# Editing a minibinder against a RusA endonuclease

The target was a RusA family crossover junction endodeoxyribonuclease from *Clostridioides mangenotii*. Enzymes of this family cut four-way DNA junctions.

Target sequence: MKVEFTIPGECESKERPRFNKISGTVRTADKTRNFEEVVRLTYGRRHYFDDKPIVLTVNIYSKRPKKPKHIIPTKKDLDNMLKAVQDGLNGVAYKDDRYISDIHTSKRFSDNARIEVTIEDL

Starting binder, 64 residues in three helices: QLAEMQAVIERQLARAKKLKPKQKKEYEKLVARYNAIEAAERPPEYLKQQYILLYGAINEFINQ

Predicted structure:
């Protein structure tokens, strides 16, 4: 089974816990939770991968800034962006992240900011 | 489903206003697009798709 879908727009990222454990947590939760809800709602009523290994591909496309310093997006860490997408799919595409055996991910500039996601059983 | 997406859009528009206060004209176009979707007499799946696309446009605006 293979599911492909696209989330339009810029990807958010999961923030790492900081030593400022009170104020930072509240702000992160609002931003990331909103994005994760969009991931969930975009996936919608697509296939649920029940009790099986998953190969996850997440290709992230961000708009080029006016003064880019590198040929790839560097504003957000790829692993944190990936985590936000993974967490948004929990409970709608699969039970949780423990079923993911393979991950393929990238970030690139594009004039069409989007996230291309593929979920496939192993 | 529609109500959840409307709440997401409203929260994201509030974020956009705080983060990009100097880009008032572009912000107002996003708000107008939201209002147009709310006024549309179209099937729920069409409206959901329009809200998802609008979220993407707001997020691009915030991240430029």

The site lay along a helical stretch of the target from Lys31 to Thr42, together with Pro8 on a strand and nearby loop residues including Gly9, Glu10 and Lys63. Every structure and verdict on binding here was computed, not measured. Each mutant was made from the best design so far, the incumbent, and compared with it. Edits always refer to the binder.

## Q1I/R11M/E45M

Next to the starting design, Q1I/R11M/E45M was predicted to bind the target less well. Hydrophobic side chains replaced polar ones at the N-terminus and in helices 1 and 3. Neither design could be placed reliably on the target, so no contact explained the decline.

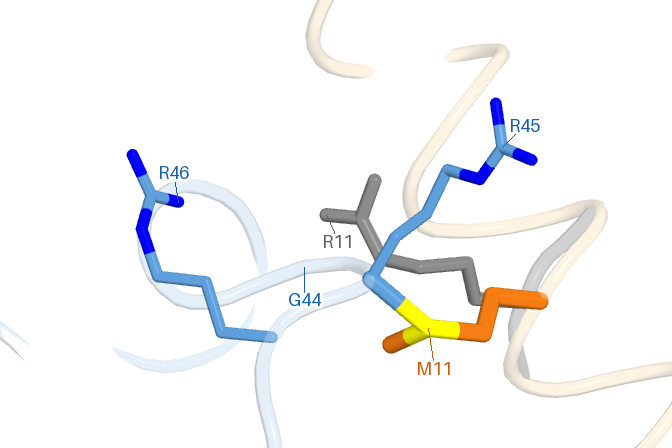
R11M near target Gly44, Arg45 and Arg46 (blue), with the old side chain gray, the new one orange and the old binder laid onto the new pose. The close-ups each come from a single predicted structure, whose polar contacts are dashed; the discussion ignores those that don't recur across predictions.

## E4R/E60Q

Checked in silico, E4R/E60Q looked like a wash. It reversed a charge in helix 1 and neutralized an acid in helix 3. The more positive binder still had no dependable placement, and neither edit was kept.

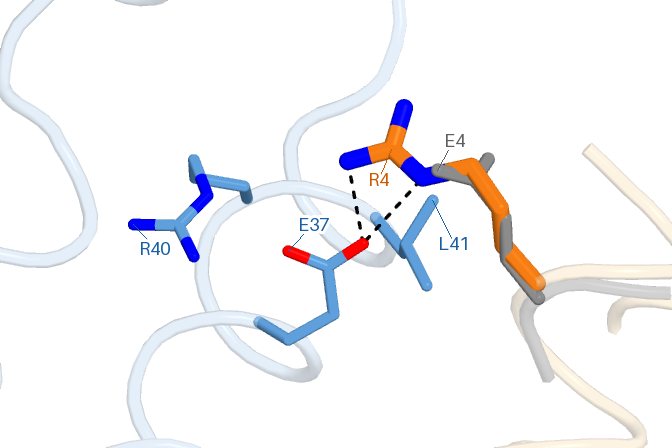
E4R with target Glu37, Arg40 and Leu41.

## R15W/E45D

The model said R15W/E45D weakened the interface. A bulky indole replaced a flexible cation in helix 1, and an acid in helix 3 became shorter. With the binding geometry uncertain, the cause stayed unknown.

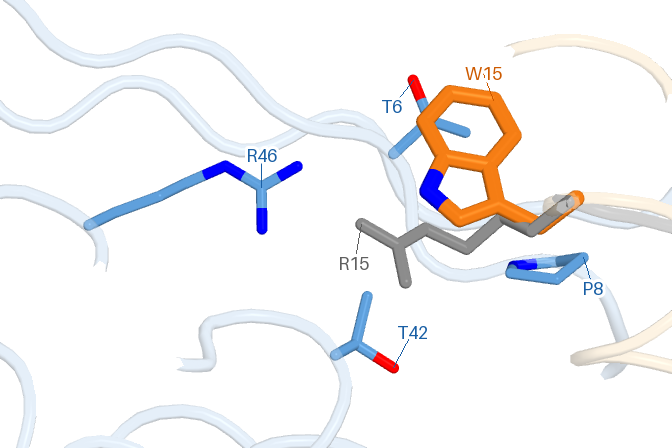
R15W with target Thr6, Pro8, Thr42 and Arg46, the old binder laid onto the new pose.

## Y55R/E60S

Compared with the incumbent, Y55R/E60S had poorer predicted binding. Helix 3 exchanged an aromatic ring for a positive charge and an acid for a small hydroxyl. Losing the ring may have removed packing surface, but there was no trustworthy complex to confirm it.

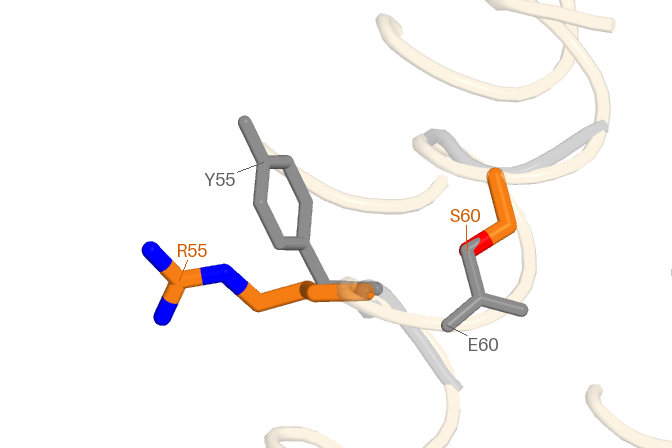
Y55R/E60S, the old binder laid onto the new pose, with no target residue close enough to draw.

## I9K/K48P/N59Q

In silico, I9K/K48P/N59Q looked like a downgrade. Helix 1 gained a charge at a hydrophobic position, while helix 3 received a proline and a longer amide. Proline interrupts helical hydrogen bonding, so the fold may have suffered, although the docking remained too uncertain to interpret.

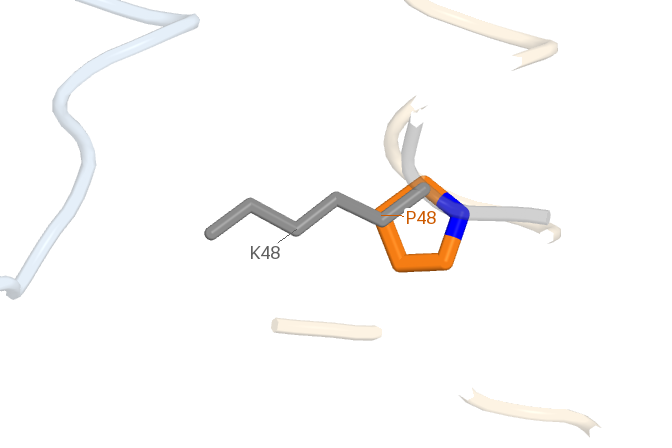
K48P, the old binder laid onto the new pose, with no target residue in drawing range.

## R11K/L53M

According to the model, R11K/L53M weakened the interface. Both edits were conservative, preserving a positive charge in helix 1 and a hydrophobic side chain in helix 3. No reliable contacts accounted for the result, and the starting design remained the incumbent.

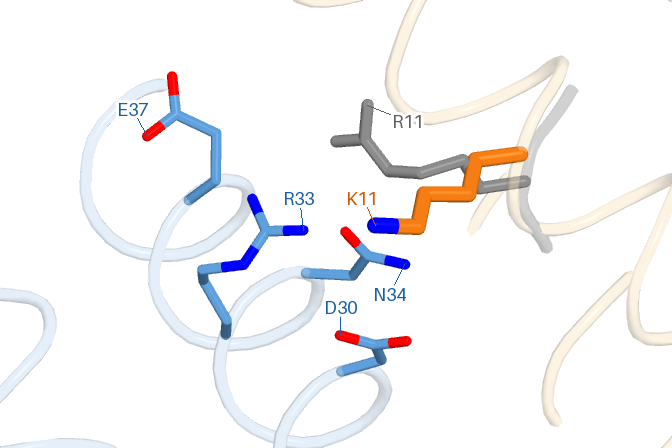
R11K with target Asp30, Arg33, Asn34 and Glu37.

## E4R/K48L

Next to the incumbent, E4R/K48L was predicted to bind better, and both edits were carried forward. The binder now took up a well-defined position. Its Arg4, in helix 1, formed a salt bridge with target Glu37 and lay against target Leu41, despite the like charge of target Arg40 nearby. Arginine suits such a spot because its charged tip sits on a long, partly nonpolar stem. Binder Leu48, in helix 3, just grazed target Leu41.

E4R had brought no gain alongside E60Q, so it could not take sole credit. Perhaps removing the binder's Lys48 charge near a hydrophobic patch also mattered, or E60Q had masked a benefit.

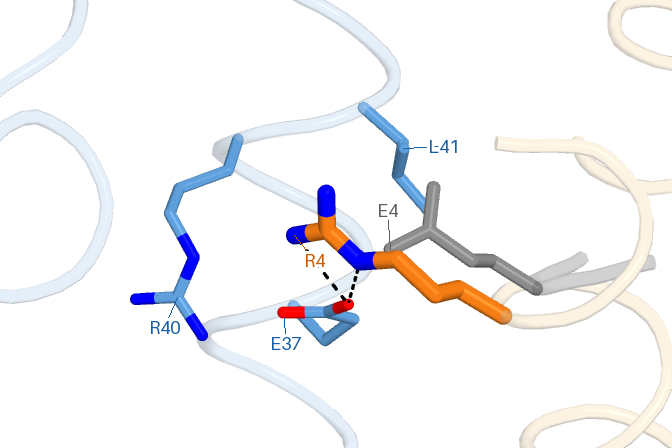
E4R with target Glu37, Arg40 and Leu41.

## E10D/K20R/E38K

Checked computationally, E10D/K20R/E38K looked like an upgrade and became the incumbent. It shortened an acid in helix 1, swapped cations in a loop and reversed a charge in helix 2. None of these positions touched the target consistently before or after, so direct contacts did not explain the gain.

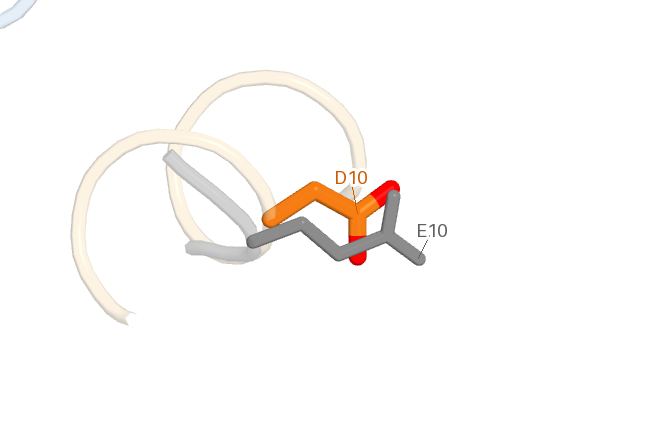
E10D, with no target residue close enough to draw.

## M5F/V8R

The model said M5F/V8R greatly weakened the interface. In the incumbent's helix 1, Met5 rested on target Leu41, and Val8 fitted against target Asn34 and Glu37. With a rigid ring and a long cation there, the binder lost its defined placement. Crowding was a plausible cause, even with a target acid available to the new arginine.

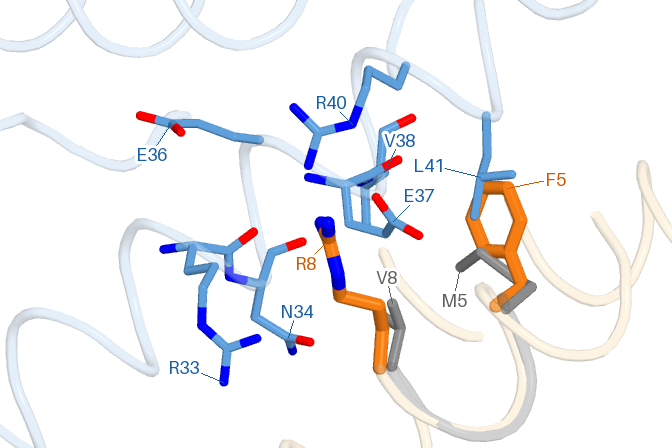
M5F/V8R laid onto the earlier pose, with target Arg33, Asn34, Glu36, Glu37, Val38, Arg40 and Leu41.

## L48V/E60A/N63D

Against the incumbent, L48V/E60A/N63D was predicted to bind far worse. These helix 3 positions had only brushed target Leu41, Lys63 and Glu10, respectively, yet the mutant could not be docked with confidence. Binder Asp63 may have repelled target Glu10, while the other edits trimmed marginal contacts, but their effects could not be separated.

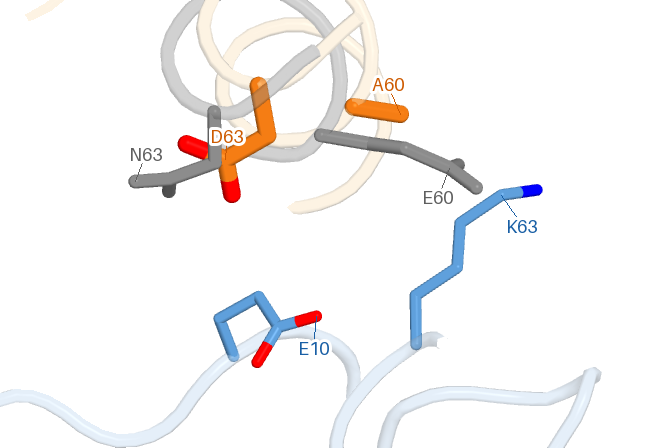
E60A/N63D with target Glu10 and Lys63.

## K18L/N59L/E60Q

In silico, K18L/N59L/E60Q came out as a downgrade. Leucine at position 18 of helix 1 removed a positive charge near target Arg27, which might have been expected to help. In helix 3, Asn59 had lightly touched target Glu10 and Glu12, whereas Leu59 reached only Glu10. Binder position 60 still skimmed target Lys63. Leucine may have been a poor partner for the target's acidic loop.

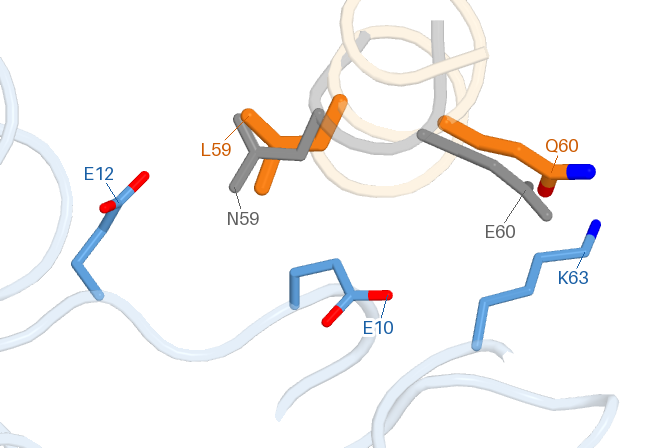
N59L/E60Q with target Glu10, Glu12 and Lys63.

## I52S/E60L

The modelled interface was much weaker with I52S/E60L. In helix 3, Ile52 had nestled against target Pro8 and Thr42, while Glu60 made only glancing contact with target Lys63. The mutant had no reliable placement. Losing isoleucine seemed the likelier cause, since a small, polar serine cannot cover the same nonpolar surface.

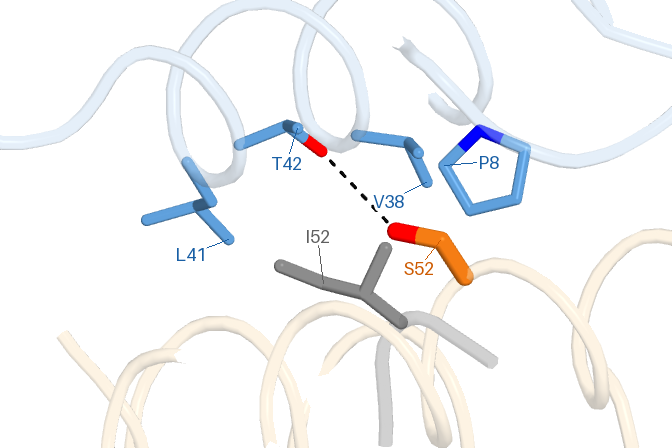
I52S with target Pro8, Val38, Leu41 and Thr42.

## Q12M/Q23Y/K29A

Next to the incumbent, Q12M/Q23Y/K29A was predicted to bind far better, and all three edits were kept. In helix 1, Gln12 had hydrogen-bonded to target Asn34, which Met12 merely brushed. Binder positions 23, in a loop, and 29, in helix 2, had no persistent target contact in either design.

The new packing appeared elsewhere. Binder Val8 reached target Val38, and binder Asn59 settled against target Gly9 and Glu10, while binder Leu53 lost its packing with target Pro8. The edits may have adjusted how the helices sat, but none could be credited individually.

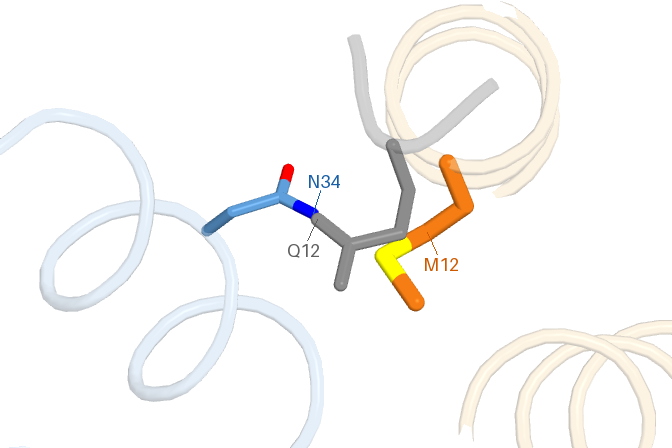
Q12M with target Asn34.

## R11H/I52S

Checked in silico, R11H/I52S looked like a large downgrade. In helix 1, His11 preserved the hydrogen bond that Arg11 had made to target Asn34. Binder Ser52, however, lost target Thr42 and scarcely reached Pro8. The binder shifted, and its Val8, Asn59 and Asn63 lost packing against target Val38, Gly9 and Glu10, respectively. This second setback involving I52S suggested that isoleucine helped seat helix 3.

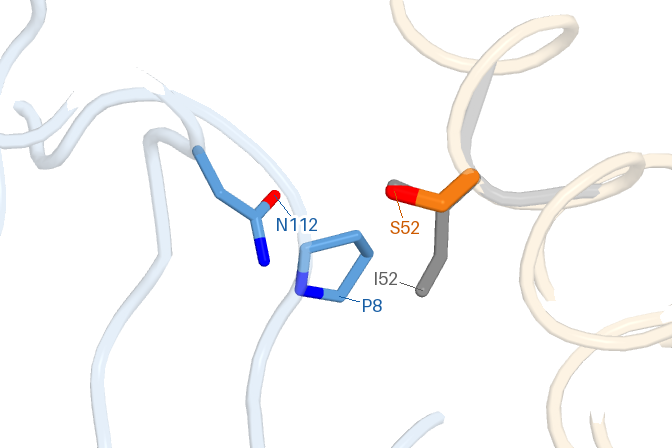
I52S with target Pro8 and Asn112, the old binder laid onto the new pose.

## R11K/M12I/G56N

The model said R11K/M12I/G56N sharply weakened the interface. Binder Lys11 touched target Asn34 without arginine's hydrogen bond, and Ile12 grazed it as methionine had. In helix 3, Gly56 had lightly met target Pro8 and Gly9. Its replacement, Asn56, hydrogen-bonded to that proline's backbone and pressed against the glycine.

Meanwhile, binder Asn59 lost its packing with target Gly9 and its hydrogen bond to the target Glu10 backbone, and binder Met5 replaced Val8 against target Val38. Adding a side chain at position 56 may have cost more in neighboring contacts than it supplied.

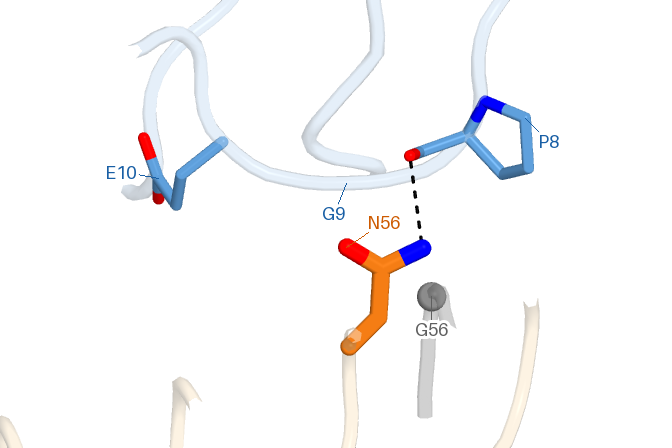
G56N with target Pro8, Gly9 and Glu10.

## R4S/V8A/Y55L

Beside the incumbent, R4S/V8A/Y55L had far poorer predicted binding. Binder Arg4 had paired with target Glu37, while Val8 in helix 1 and Tyr55 in helix 3 had both leaned on target Val38. All three side chains shrank, and no dependable complex emerged, probably because too much contact with the target helix vanished at once.

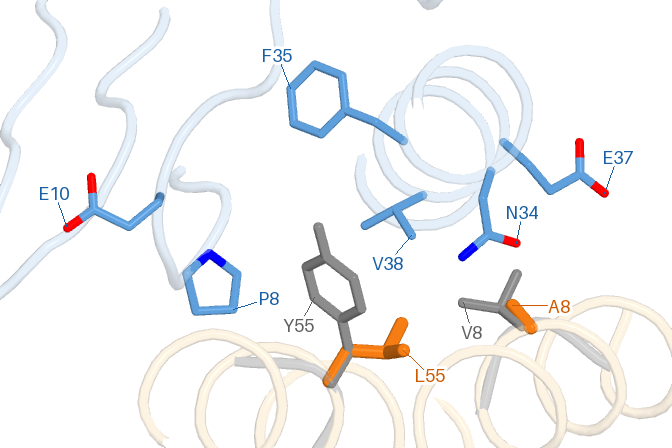
V8A/Y55L laid onto the earlier pose, with target Pro8, Glu10, Asn34, Phe35, Glu37 and Val38.

## R4A/R11M/L48I

Computationally, R4A/R11M/L48I looked like a steep downgrade. Helix 1 lost the groups that made the salt bridge to target Glu37 and the hydrogen bond to target Asn34, while binder position 48 changed its branching beside target Leu41. The placement became uncertain, consistent with those polar contacts helping to orient the binder.

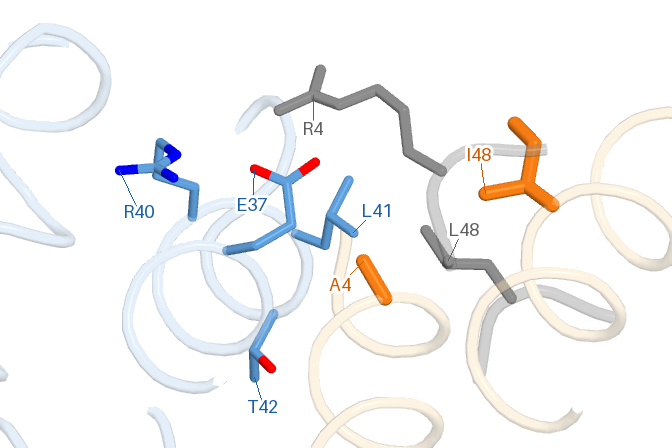
R4A/L48I laid onto the earlier pose, with target Glu37, Arg40, Leu41 and Thr42.

## R4D/V8I/I52V

In the model, R4D/V8I/I52V left the interface much weaker. Binder Ile8 and Val52 kept their predecessors' packing partners, and binder Met5 and Glu60 even gained packing against target Val38 and Ala113, respectively. Binder Asp4, however, lost target Leu41 and set a negative charge beside target Glu37. Turning a salt bridge into a repulsion was the likeliest explanation, though that edit was not tested alone.

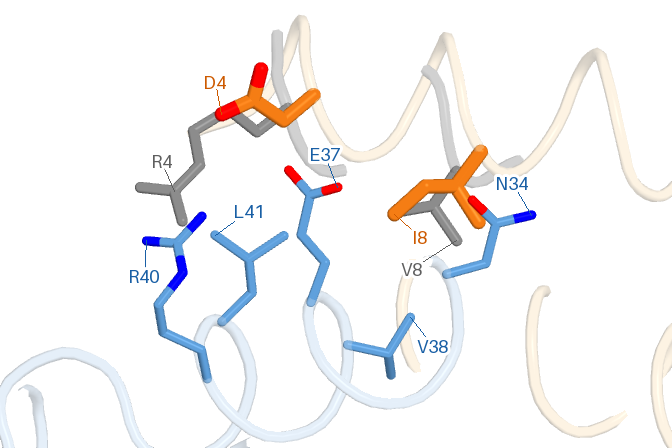
R4D/V8I with target Asn34, Glu37, Val38, Arg40 and Leu41.

## R11H/Y55F

Next to the incumbent, R11H/Y55F was predicted to bind far worse. Binder Arg11, the hydrogen-bond partner of target Asn34, became shorter, and binder Tyr55, against target Val38, lost its hydroxyl. The mutant could not be placed reliably. Histidine had kept the hydrogen bond earlier, but in another poor performer, so either edit or both could have been responsible.

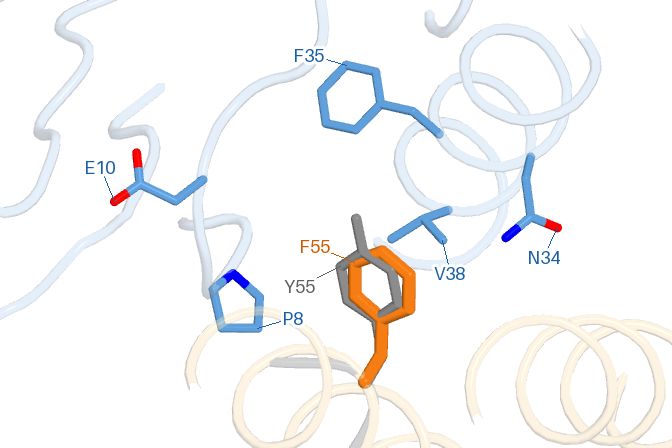
Y55F laid onto the earlier pose, with target Pro8, Glu10, Asn34, Phe35 and Val38.

## E4R/E10D/Q12M/K20R/Q23Y/K29A/E38K/K48L

The best design overall combined E4R/K48L, E10D/K20R/E38K and Q12M/Q23Y/K29A. It had a confidently modelled interface and was predicted to bind far better than the start.

Final sequence: QLARMQAVIDRMLARAKKLRPKYKKEYEALVARYNAIKAAERPPEYLLQQYILLYGAINEFINQ

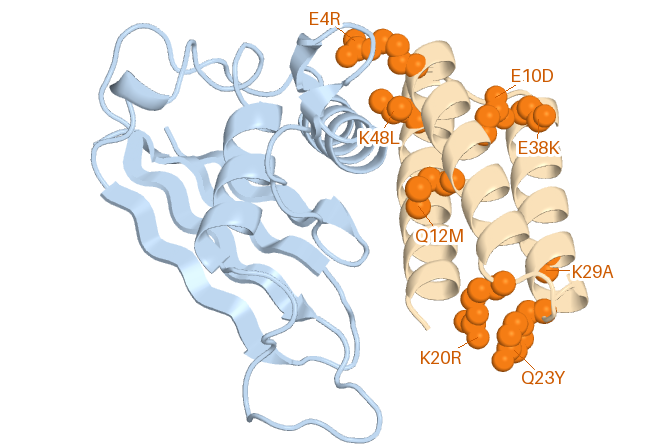
The whole final complex, with the target pale blue, the binder pale orange and side chains that differ from the start as orange spheres.

## What this target wants from a binder

The predictions favored an interface carried by helices 1 and 3. On helix 1, they favored a long cation at position 4 for target Glu37 and Leu41, a flexible hydrophobic residue at 5 for Leu41, a compact one at 8 for Asn34, Glu37 and Val38, and arginine at 11 to hydrogen-bond with Asn34. Binder Gln1 added packing against target Leu41.

On helix 3, they favored isoleucine at 52 against target Pro8 and Thr42, tyrosine at 55 against Val38, and leucine at 48 near Leu41. Along the target's Gly9 and Glu10, the preferred binder had glycine at 56 and neutral amides at 59 and 63, with its Asn59 bonding to the target backbone.

Changes to avoid, judging by the predictions, included a short or acidic residue at binder position 4, replacing Arg11, bulky residues at 5 and 8, serine at 52, replacing Tyr55, asparagine at 56 and an acid at 63. All these preferences were inferred from grouped edits, and some gains came with edits that made little or no contact with the target.